Student: The target is a DUF4279 domain-containing protein from Gemmata.

Target sequence: MPGCVLRVDGAEFDPDAFLSASGLVTDTIYHRGDRRSARAIHTTSGFTALVCDEDENGFAGQVRSAIQYLHANSAALSHLRSCPGIAAVLDFGCDFPVQEVAGRFYQLPLALLTECTALGIEIELSVYATQ

Starting nanobody: QVQLQESGGGLVQAGGSLRLTCALSERISDSDALGWFRQPPGKEREFVASLRYFGILTHYTDSVKGRFTISRDNAENTLYLQMNSLKTEDTAVYYCAAIIRIGYPSGSVETYWGQGTQVTVSS

Backbone model:
Amino acid sequence: MPGCVLRVDGAEFDPDAFLSASGLVTDTIYHRGDRRSARAIHTTSGFTALVCDEDENGFAGQVRSAIQYLHANSAALSHLRSCPGIAAVLDFGCDFPVQEVAGRFYQLPLALLTECTALGIEIELSVYATQ
Amino acid sequence: QVQLQESGGGLVQAGGSLRLTCALSERISDSDALGWFRQPPGKEREFVASLRYFGILTHYTDSVKGRFTISRDNAENTLYLQMNSLKTEDTAVYYCAAIIRIGYPSGSVETYWGQGTQVTVSS
Repeated sequence: MPGCVLRVDGAEFDPDAFLSASGLVTDTIYHRGDRRSARAIHTTSGFTALVCDEDENGFAGQVRSAIQYLHANSAALSHLRSCPGIAAVLDFGCDFPVQEVAGRFYQLPLALLTECTALGIEIELSVYATQ
Repeated sequence: QVQLQESGGGLVQAGGSLRLTCALSERISDSDALGWFRQPPGKEREFVASLRYFGILTHYTDSVKGRFTISRDNAENTLYLQMNSLKTEDTAVYYCAAIIRIGYPSGSVETYWGQGTQVTVSS
């Protein structure tokens, strides 16, 4: 399940105001109270943005794309600092081929950590066992 | 606990197409995964395709790339597998799965399975 997505949401978050003020391009937007399914509603408002949809270079490629994305959008993303009560997360999808390798490591370089810290963005590794 | 029910299986000739449907009883988180797996005759269940974030992230096993498409209907809480250019080696019981992330700041996954639907591809 490789790929990197930025997700931002919160119970009191106004994604329309944020996106209008920041100019950030997103892939999905949803609002608290919107229908999630036939019987369920969203309890938060938020958005998601695709950072990297390719896995040809694995985690290293996702990290490079994430650093480029944060640099290119740093002005827009700096507006997150004024949004109380949000969770902003870069979600890195990682495969672990359990039948092929004894282990796998994921190093988070300083360039990524520096950009995320400056913007108040958390990092999440979503590791899925694969064959 | 989420419940899943597959439909749309059947008998089809090689080169044909089939669309599988999976109805979910409740919505899962955007960051959770939905997937299709299959169990060929006499073999273990194997990964086919997965979807996260409403289809922004998709992944396929190599043998189905370019032939199969995973998608979802957000309003109806339904997962699809469009299968084109079917081959006899695609014959299997197809299962949909919800792969739910448990815990914070770290944890594991719980996988919920449907009952399966038979796909048979004849030459």

Tutor: All the structures and binding outcomes we discuss are computed predictions, not measurements.

Student: The first round is Y53G. The binder's Tyr53, in CDR2, rests against the target's Val5, Arg7, Thr48 and Asp91, and hydrogen-bonds to Arg7 and Asp91. Does the swap hurt binding?

Tutor: Yes, predicted binding suffers badly, and no reliable pose emerges. Glycine probably forfeits both the ring's packing and the hydrogen bonds. The starting design remains the parent, the one we build on.

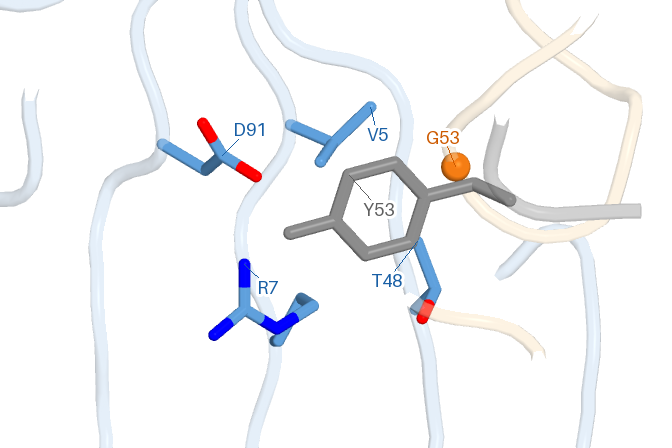
Y53G is shown with the old side chain gray, the new residue orange, and target Val5, Arg7, Thr48 and Asp91 blue. Dashes in these pictures mark polar contacts in a single prediction; some don't hold up in repeat predictions, and the text doesn't count them.

Student: His59 in CDR2 touches the target's Pro2. After H59I, does binding go down?

Tutor: Yes, it is predicted to fall steeply, with no convincing placement. Branched isoleucine may fit poorly where a flat, polar ring sits, though that contact hardly explains so large a loss. The parent stays.

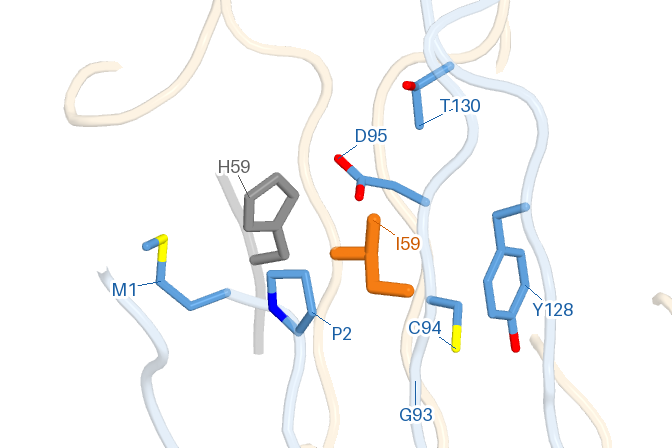
H59I is shown near target Met1, Pro2 and Tyr128.

Student: Ala33 in CDR1 sits against target Met1 and Tyr128. How should A33K rank against the parent?

Tutor: Above it in predicted binding, so the swap carries forward. Lys33 keeps both partners, and its long stem may cover them better. Nearby, binder Leu57 picks up Met1, while Ser50 eases off it and His59 leaves target Pro2.

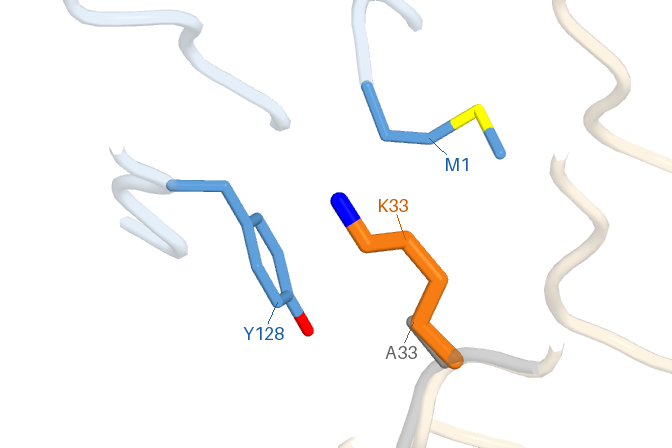
A33K is shown beside target Met1 and Tyr128.

Student: Arg52 in CDR2 salt-bridges to target Asp91, hydrogen-bonds to Ser126 and Tyr128, and lies against Met1, as binder His59 does. Arg101 in CDR3 pairs with target Asp91 and Glu124. Does R52I+H59K+R101N weaken the interaction?

Tutor: Yes, the modelled interaction weakens greatly, leaving no dependable pose, so we keep the parent. Losing both salt-bridge partners of the acidic patch is a plausible cause, but the swaps aren't separated.

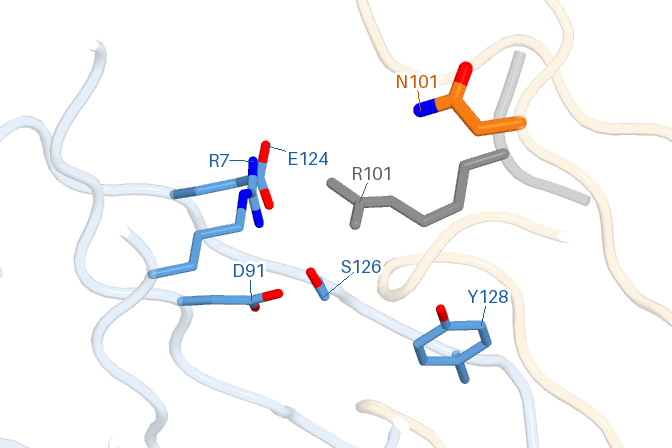
R101N is laid onto the parent's pose near target Arg7, Asp91 and Glu124.

Student: Ser31 in CDR1 only grazes target Arg7, Asp91 and Tyr128. Ser50 in CDR2 brushes target Met1, and Val109 in CDR3 brushes Tyr128. Would S31V+S50T+V109I hurt?

Tutor: Yes, predicted binding suffers severely, and the parent stands. No clear pose forms. Each side chain grows, so crowding is possible, but such faint contacts don't identify a cause.

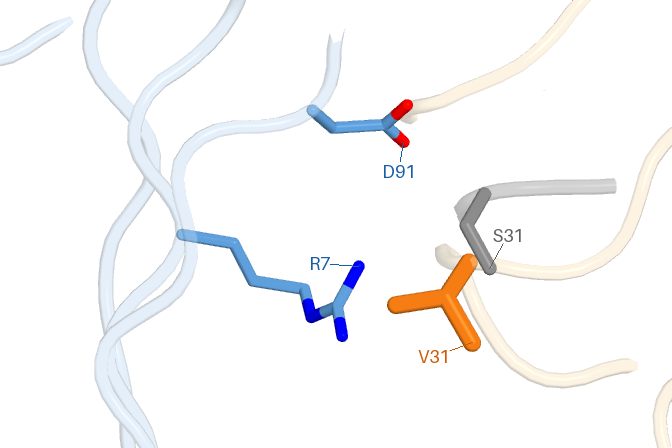
S31V is shown near target Arg7 and Asp91.

Student: S31N+Y53F+F54L changes that same serine, the hydrogen-bonding tyrosine, and CDR2's Phe54, which has no lasting target contact. Does binding drop?

Tutor: Yes, it drops in the prediction, and the parent is retained. Asn31 still only grazes the target, and Leu54 stays clear. Phe53 keeps target Val5 and Arg7 but loses Thr48, Asp91 and the hydrogen bonds, while binder Arg101 loses its bridge to Asp91. That suggests the tyrosine hydroxyl matters, although the other swaps may contribute.

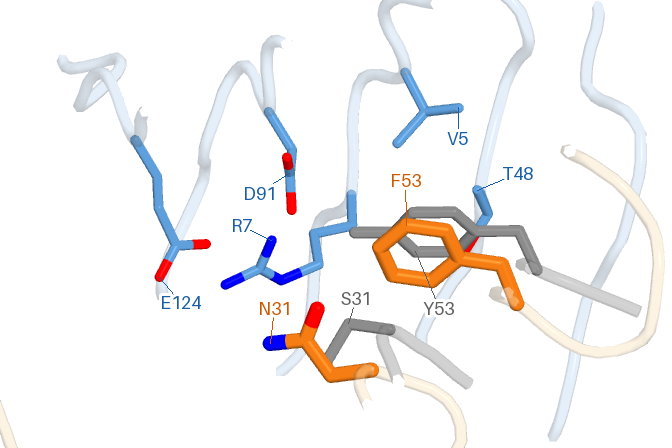
Y53F+S31N is shown with target Val5, Arg7, Thr48 and Asp91.

Student: Ile99 in CDR3 leans on target Tyr128. Where does I99M rank?

Tutor: About level with the parent in predicted binding, so it isn't adopted. Met99 only skims Tyr128, but binder Val109 now settles against that residue, perhaps compensating.

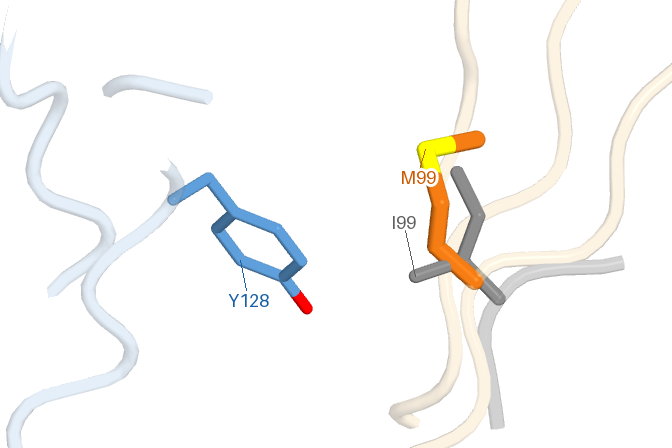
I99M is shown beside target Tyr128.

Student: In CDR1, Arg27 lies against the target's Arg36, another positive charge, and Asp30 skims target Tyr30 and Arg36. Binder Phe54 has no steady partner. Does R27W+D30S+F54G weaken the interaction?

Tutor: No, the computed interaction tightens, and this becomes the parent. Trp27 lies against target Arg36, Ser37 and His42, while Ser30 and Gly54 make no lasting contact. Replacing charge repulsion with an aromatic face suited to arginine is a likely reason, though that swap isn't tested alone.

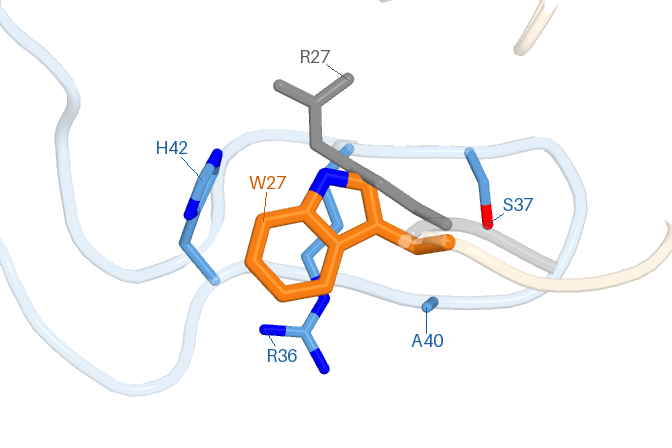
R27W is shown with target Arg36, Ser37, Ala40 and His42.

Student: W27Q+R52E+Y53M replaces that tryptophan beside target Arg36, plus both CDR2 residues that engage target Asp91. Does it harm binding?

Tutor: Yes, predicted binding suffers heavily, without a credible pose, so the parent stays. Glu52 would put a negative charge near Asp91, and two aromatic contacts would disappear. Any of these could matter.

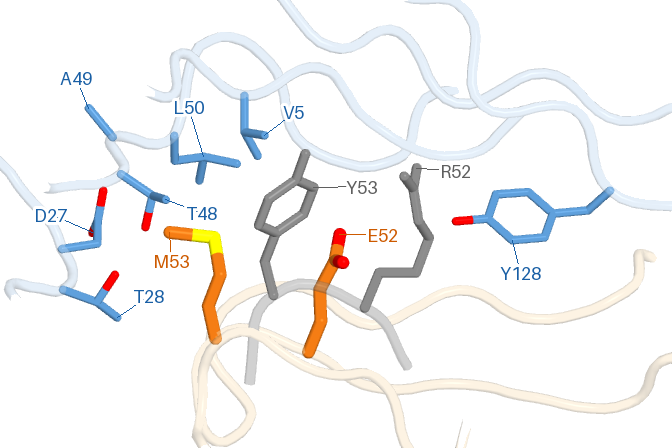
R52E+Y53M is shown near target Val5, Thr48, Leu50 and Tyr128.

Student: Ile56 in CDR2 contacts target Asp27 and Leu50. Does binding go down after I56V?

Tutor: No, it is predicted to stay about level, and the parent keeps isoleucine. Valine reaches both partners, so the extra carbon seems dispensable.

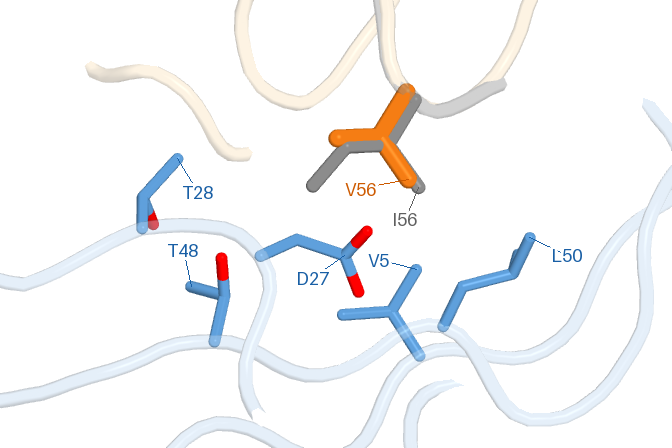
I56V is shown near target Asp27 and Leu50.

Student: Leu51 in CDR2 lightly touches target Met1. Binder Tyr53 still bonds to target Arg7 and Asp91, and Ile99 meets target Tyr128. How does L51A+Y53L+I99T rank?

Tutor: Far below the parent in the prediction, so it is set aside. There is no trustworthy pose to inspect. Leucine cannot make tyrosine's hydrogen bonds, and the smaller residues at 51 and 99 may loosen packing.

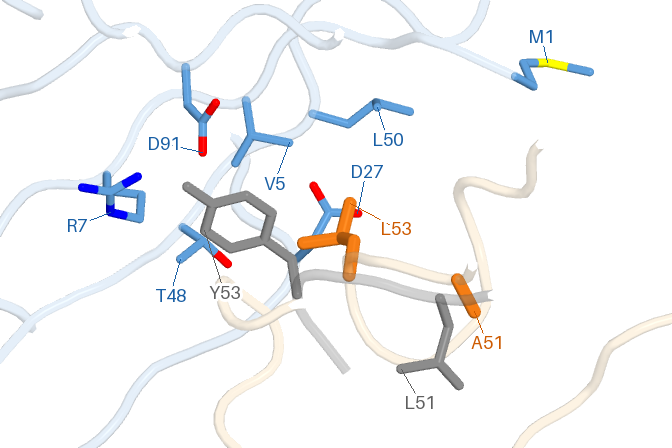
L51A+Y53L is shown with target Met1, Val5, Arg7 and Asp91.

Student: Binder Ile56 touches target Asp27 and Leu50, and Ile99 touches target Tyr128. Binder Arg101 bridges to target Asp91 and Glu124, close to the positive Arg7. Does I56L+I99M+R101K weaken the interaction?

Tutor: No, it is predicted to tighten, giving a new parent. Lys101 keeps both salt bridges, remains near Arg7, and adds a hydrogen bond to target Ser126. Leu56 retains only Asp27, and Met99 largely cedes Tyr128 to binder Val109. Since I99M alone is about neutral in an earlier parent, lysine's compact charged tip is an attractive explanation, but Leu56 or the combination could be responsible.

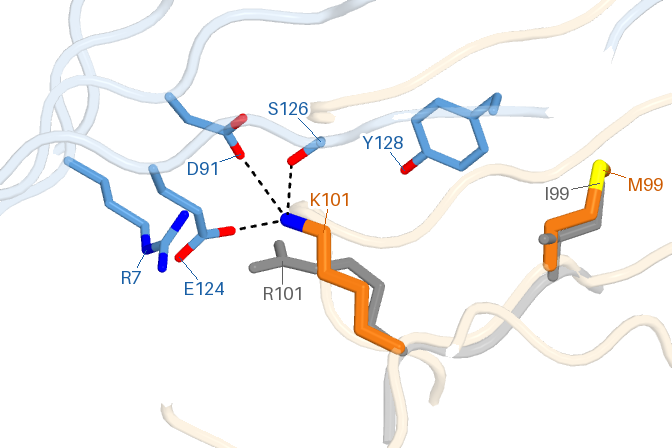
I99M+R101K is shown with target Asp91, Glu124, Ser126 and Tyr128.

Student: Binder Val109 now rests on target Tyr128. Before V109W goes on an order sheet, does it hurt?

Tutor: Yes, predicted binding suffers greatly, and valine stays. Trp109 reaches target Arg7 and Glu124, even hydrogen-bonding to the latter, but the pose shifts and binder Lys33 loses Met1 and Tyr128. The ring seems too bulky for the original arrangement, and its new contacts apparently don't repay the loss.

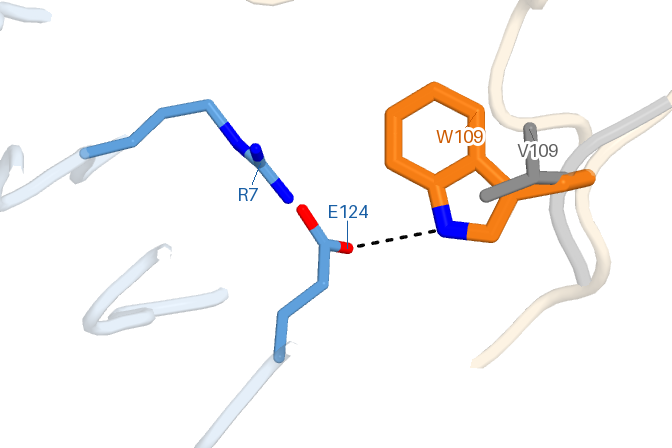
V109W is shown near target Arg7 and Glu124, with the parent laid onto the new pose.

Student: Binder Trp27 contacts target Arg36 and Ser37, Tyr53 bonds to target Arg7 and Asp91, and Leu56 touches target Asp27. Does binding fall with W27R+Y53D+L56V?

Tutor: Yes, it falls sharply in the prediction, with no settled pose, so the parent holds. Valine at 56 is tolerated in an earlier round. Likelier causes are Asp53, which lacks the ring and could repel Asp91, and Arg27, which could again repel Arg36.

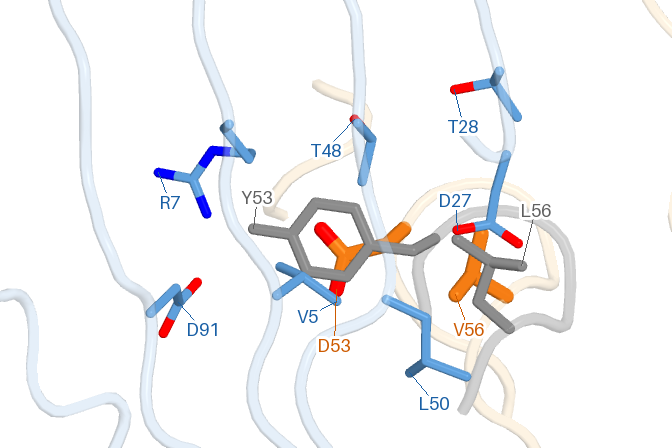
Y53D+L56V is shown with target Arg7, Asp27, Leu50 and Asp91.

Student: In CDR2, Thr58 grazes target Met1, His59 rests on it, and Tyr53 keeps its usual partners. Where does Y53S+T58A+H59N rank?

Tutor: Far below the parent in predicted binding, so it isn't kept. Ser53 reaches only target Val5, Ala58 has no steady contact, and Asn59 retains Met1. Binder Arg52 also loses its hydrogen bonds to target Ser126 and Tyr128. Shrinking the tyrosine may unsettle its neighbour, though the swaps aren't separated.

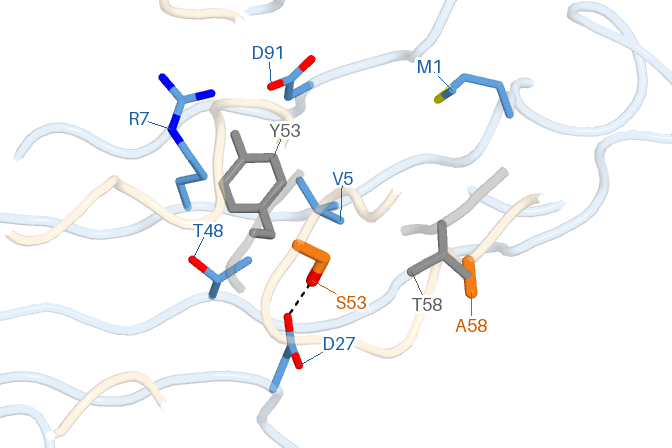
Y53S+T58A is shown with target Met1, Val5, Arg7 and Asp91.

Student: Binder Arg52 engages target Met1, Asp91, Ser126 and Tyr128. Does R52A alone weaken the interaction?

Tutor: Yes, the modelled interaction weakens drastically, and the parent stays. Ala52 has no lasting target contact, and binder Tyr53 loses its hydrogen bond to target Arg7 and its packing against Asp91. Arginine apparently both grips the target and helps position the tyrosine.

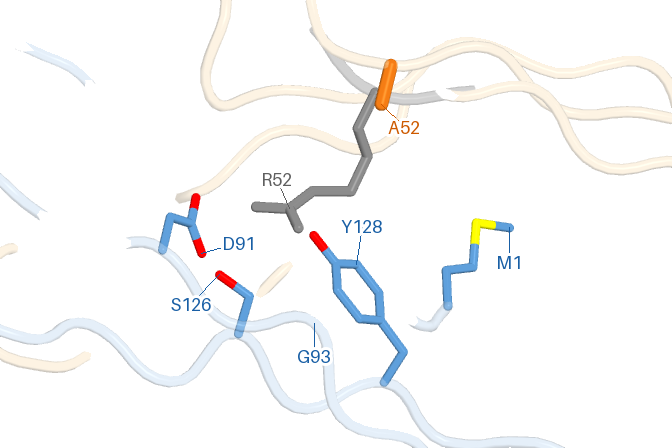
R52A is shown with target Met1, Asp91, Ser126 and Tyr128.

Student: Which design is best overall?

Tutor: The one carrying R27W+D30S+A33K+F54G+I56L+I99M+R101K. It is predicted to bind far better than the start, with a confidently modelled interface.

Final sequence: QVQLQESGGGLVQAGGSLRLTCALSEWISSSDKLGWFRQPPGKEREFVASLRYGGLLTHYTDSVKGRFTISRDNAENTLYLQMNSLKTEDTAVYYCAAMIKIGYPSGSVETYWGQGTQVTVSS

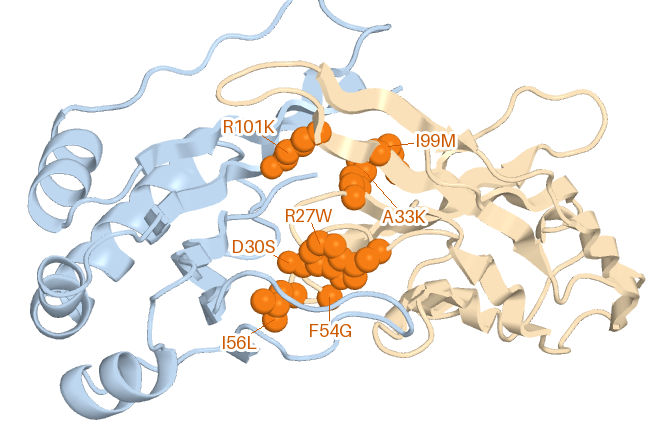
The final complex has the target pale blue, the binder pale orange, and side chains that differ from the start as orange spheres.

Student: What does this target want from a binder?

Tutor: The predictions favor Arg52 and Tyr53 as anchors on the target's strands, each supported by a single swap. Arginine supplies charge and hydrogen bonds around target Asp91, Ser126 and Tyr128. Tyrosine supplies a ring against target Val5 and Thr48, and hydrogen bonds to Arg7 and Asp91.

Around them, the predictions favor the binder's long Lys33 over target Met1 and Tyr128, histidine at 59, and a compact Val109. With less certainty, because they arrive in combinations, they favor a positive Lys101 by target Asp91 and Glu124, and an aromatic Trp27 against target Arg36. Binder positions 56 and 99 tolerate modest hydrophobic swaps. The changes to avoid are shrinking either anchor, isoleucine at 59, a bulky ring at 109, and probably any acid facing target Asp91.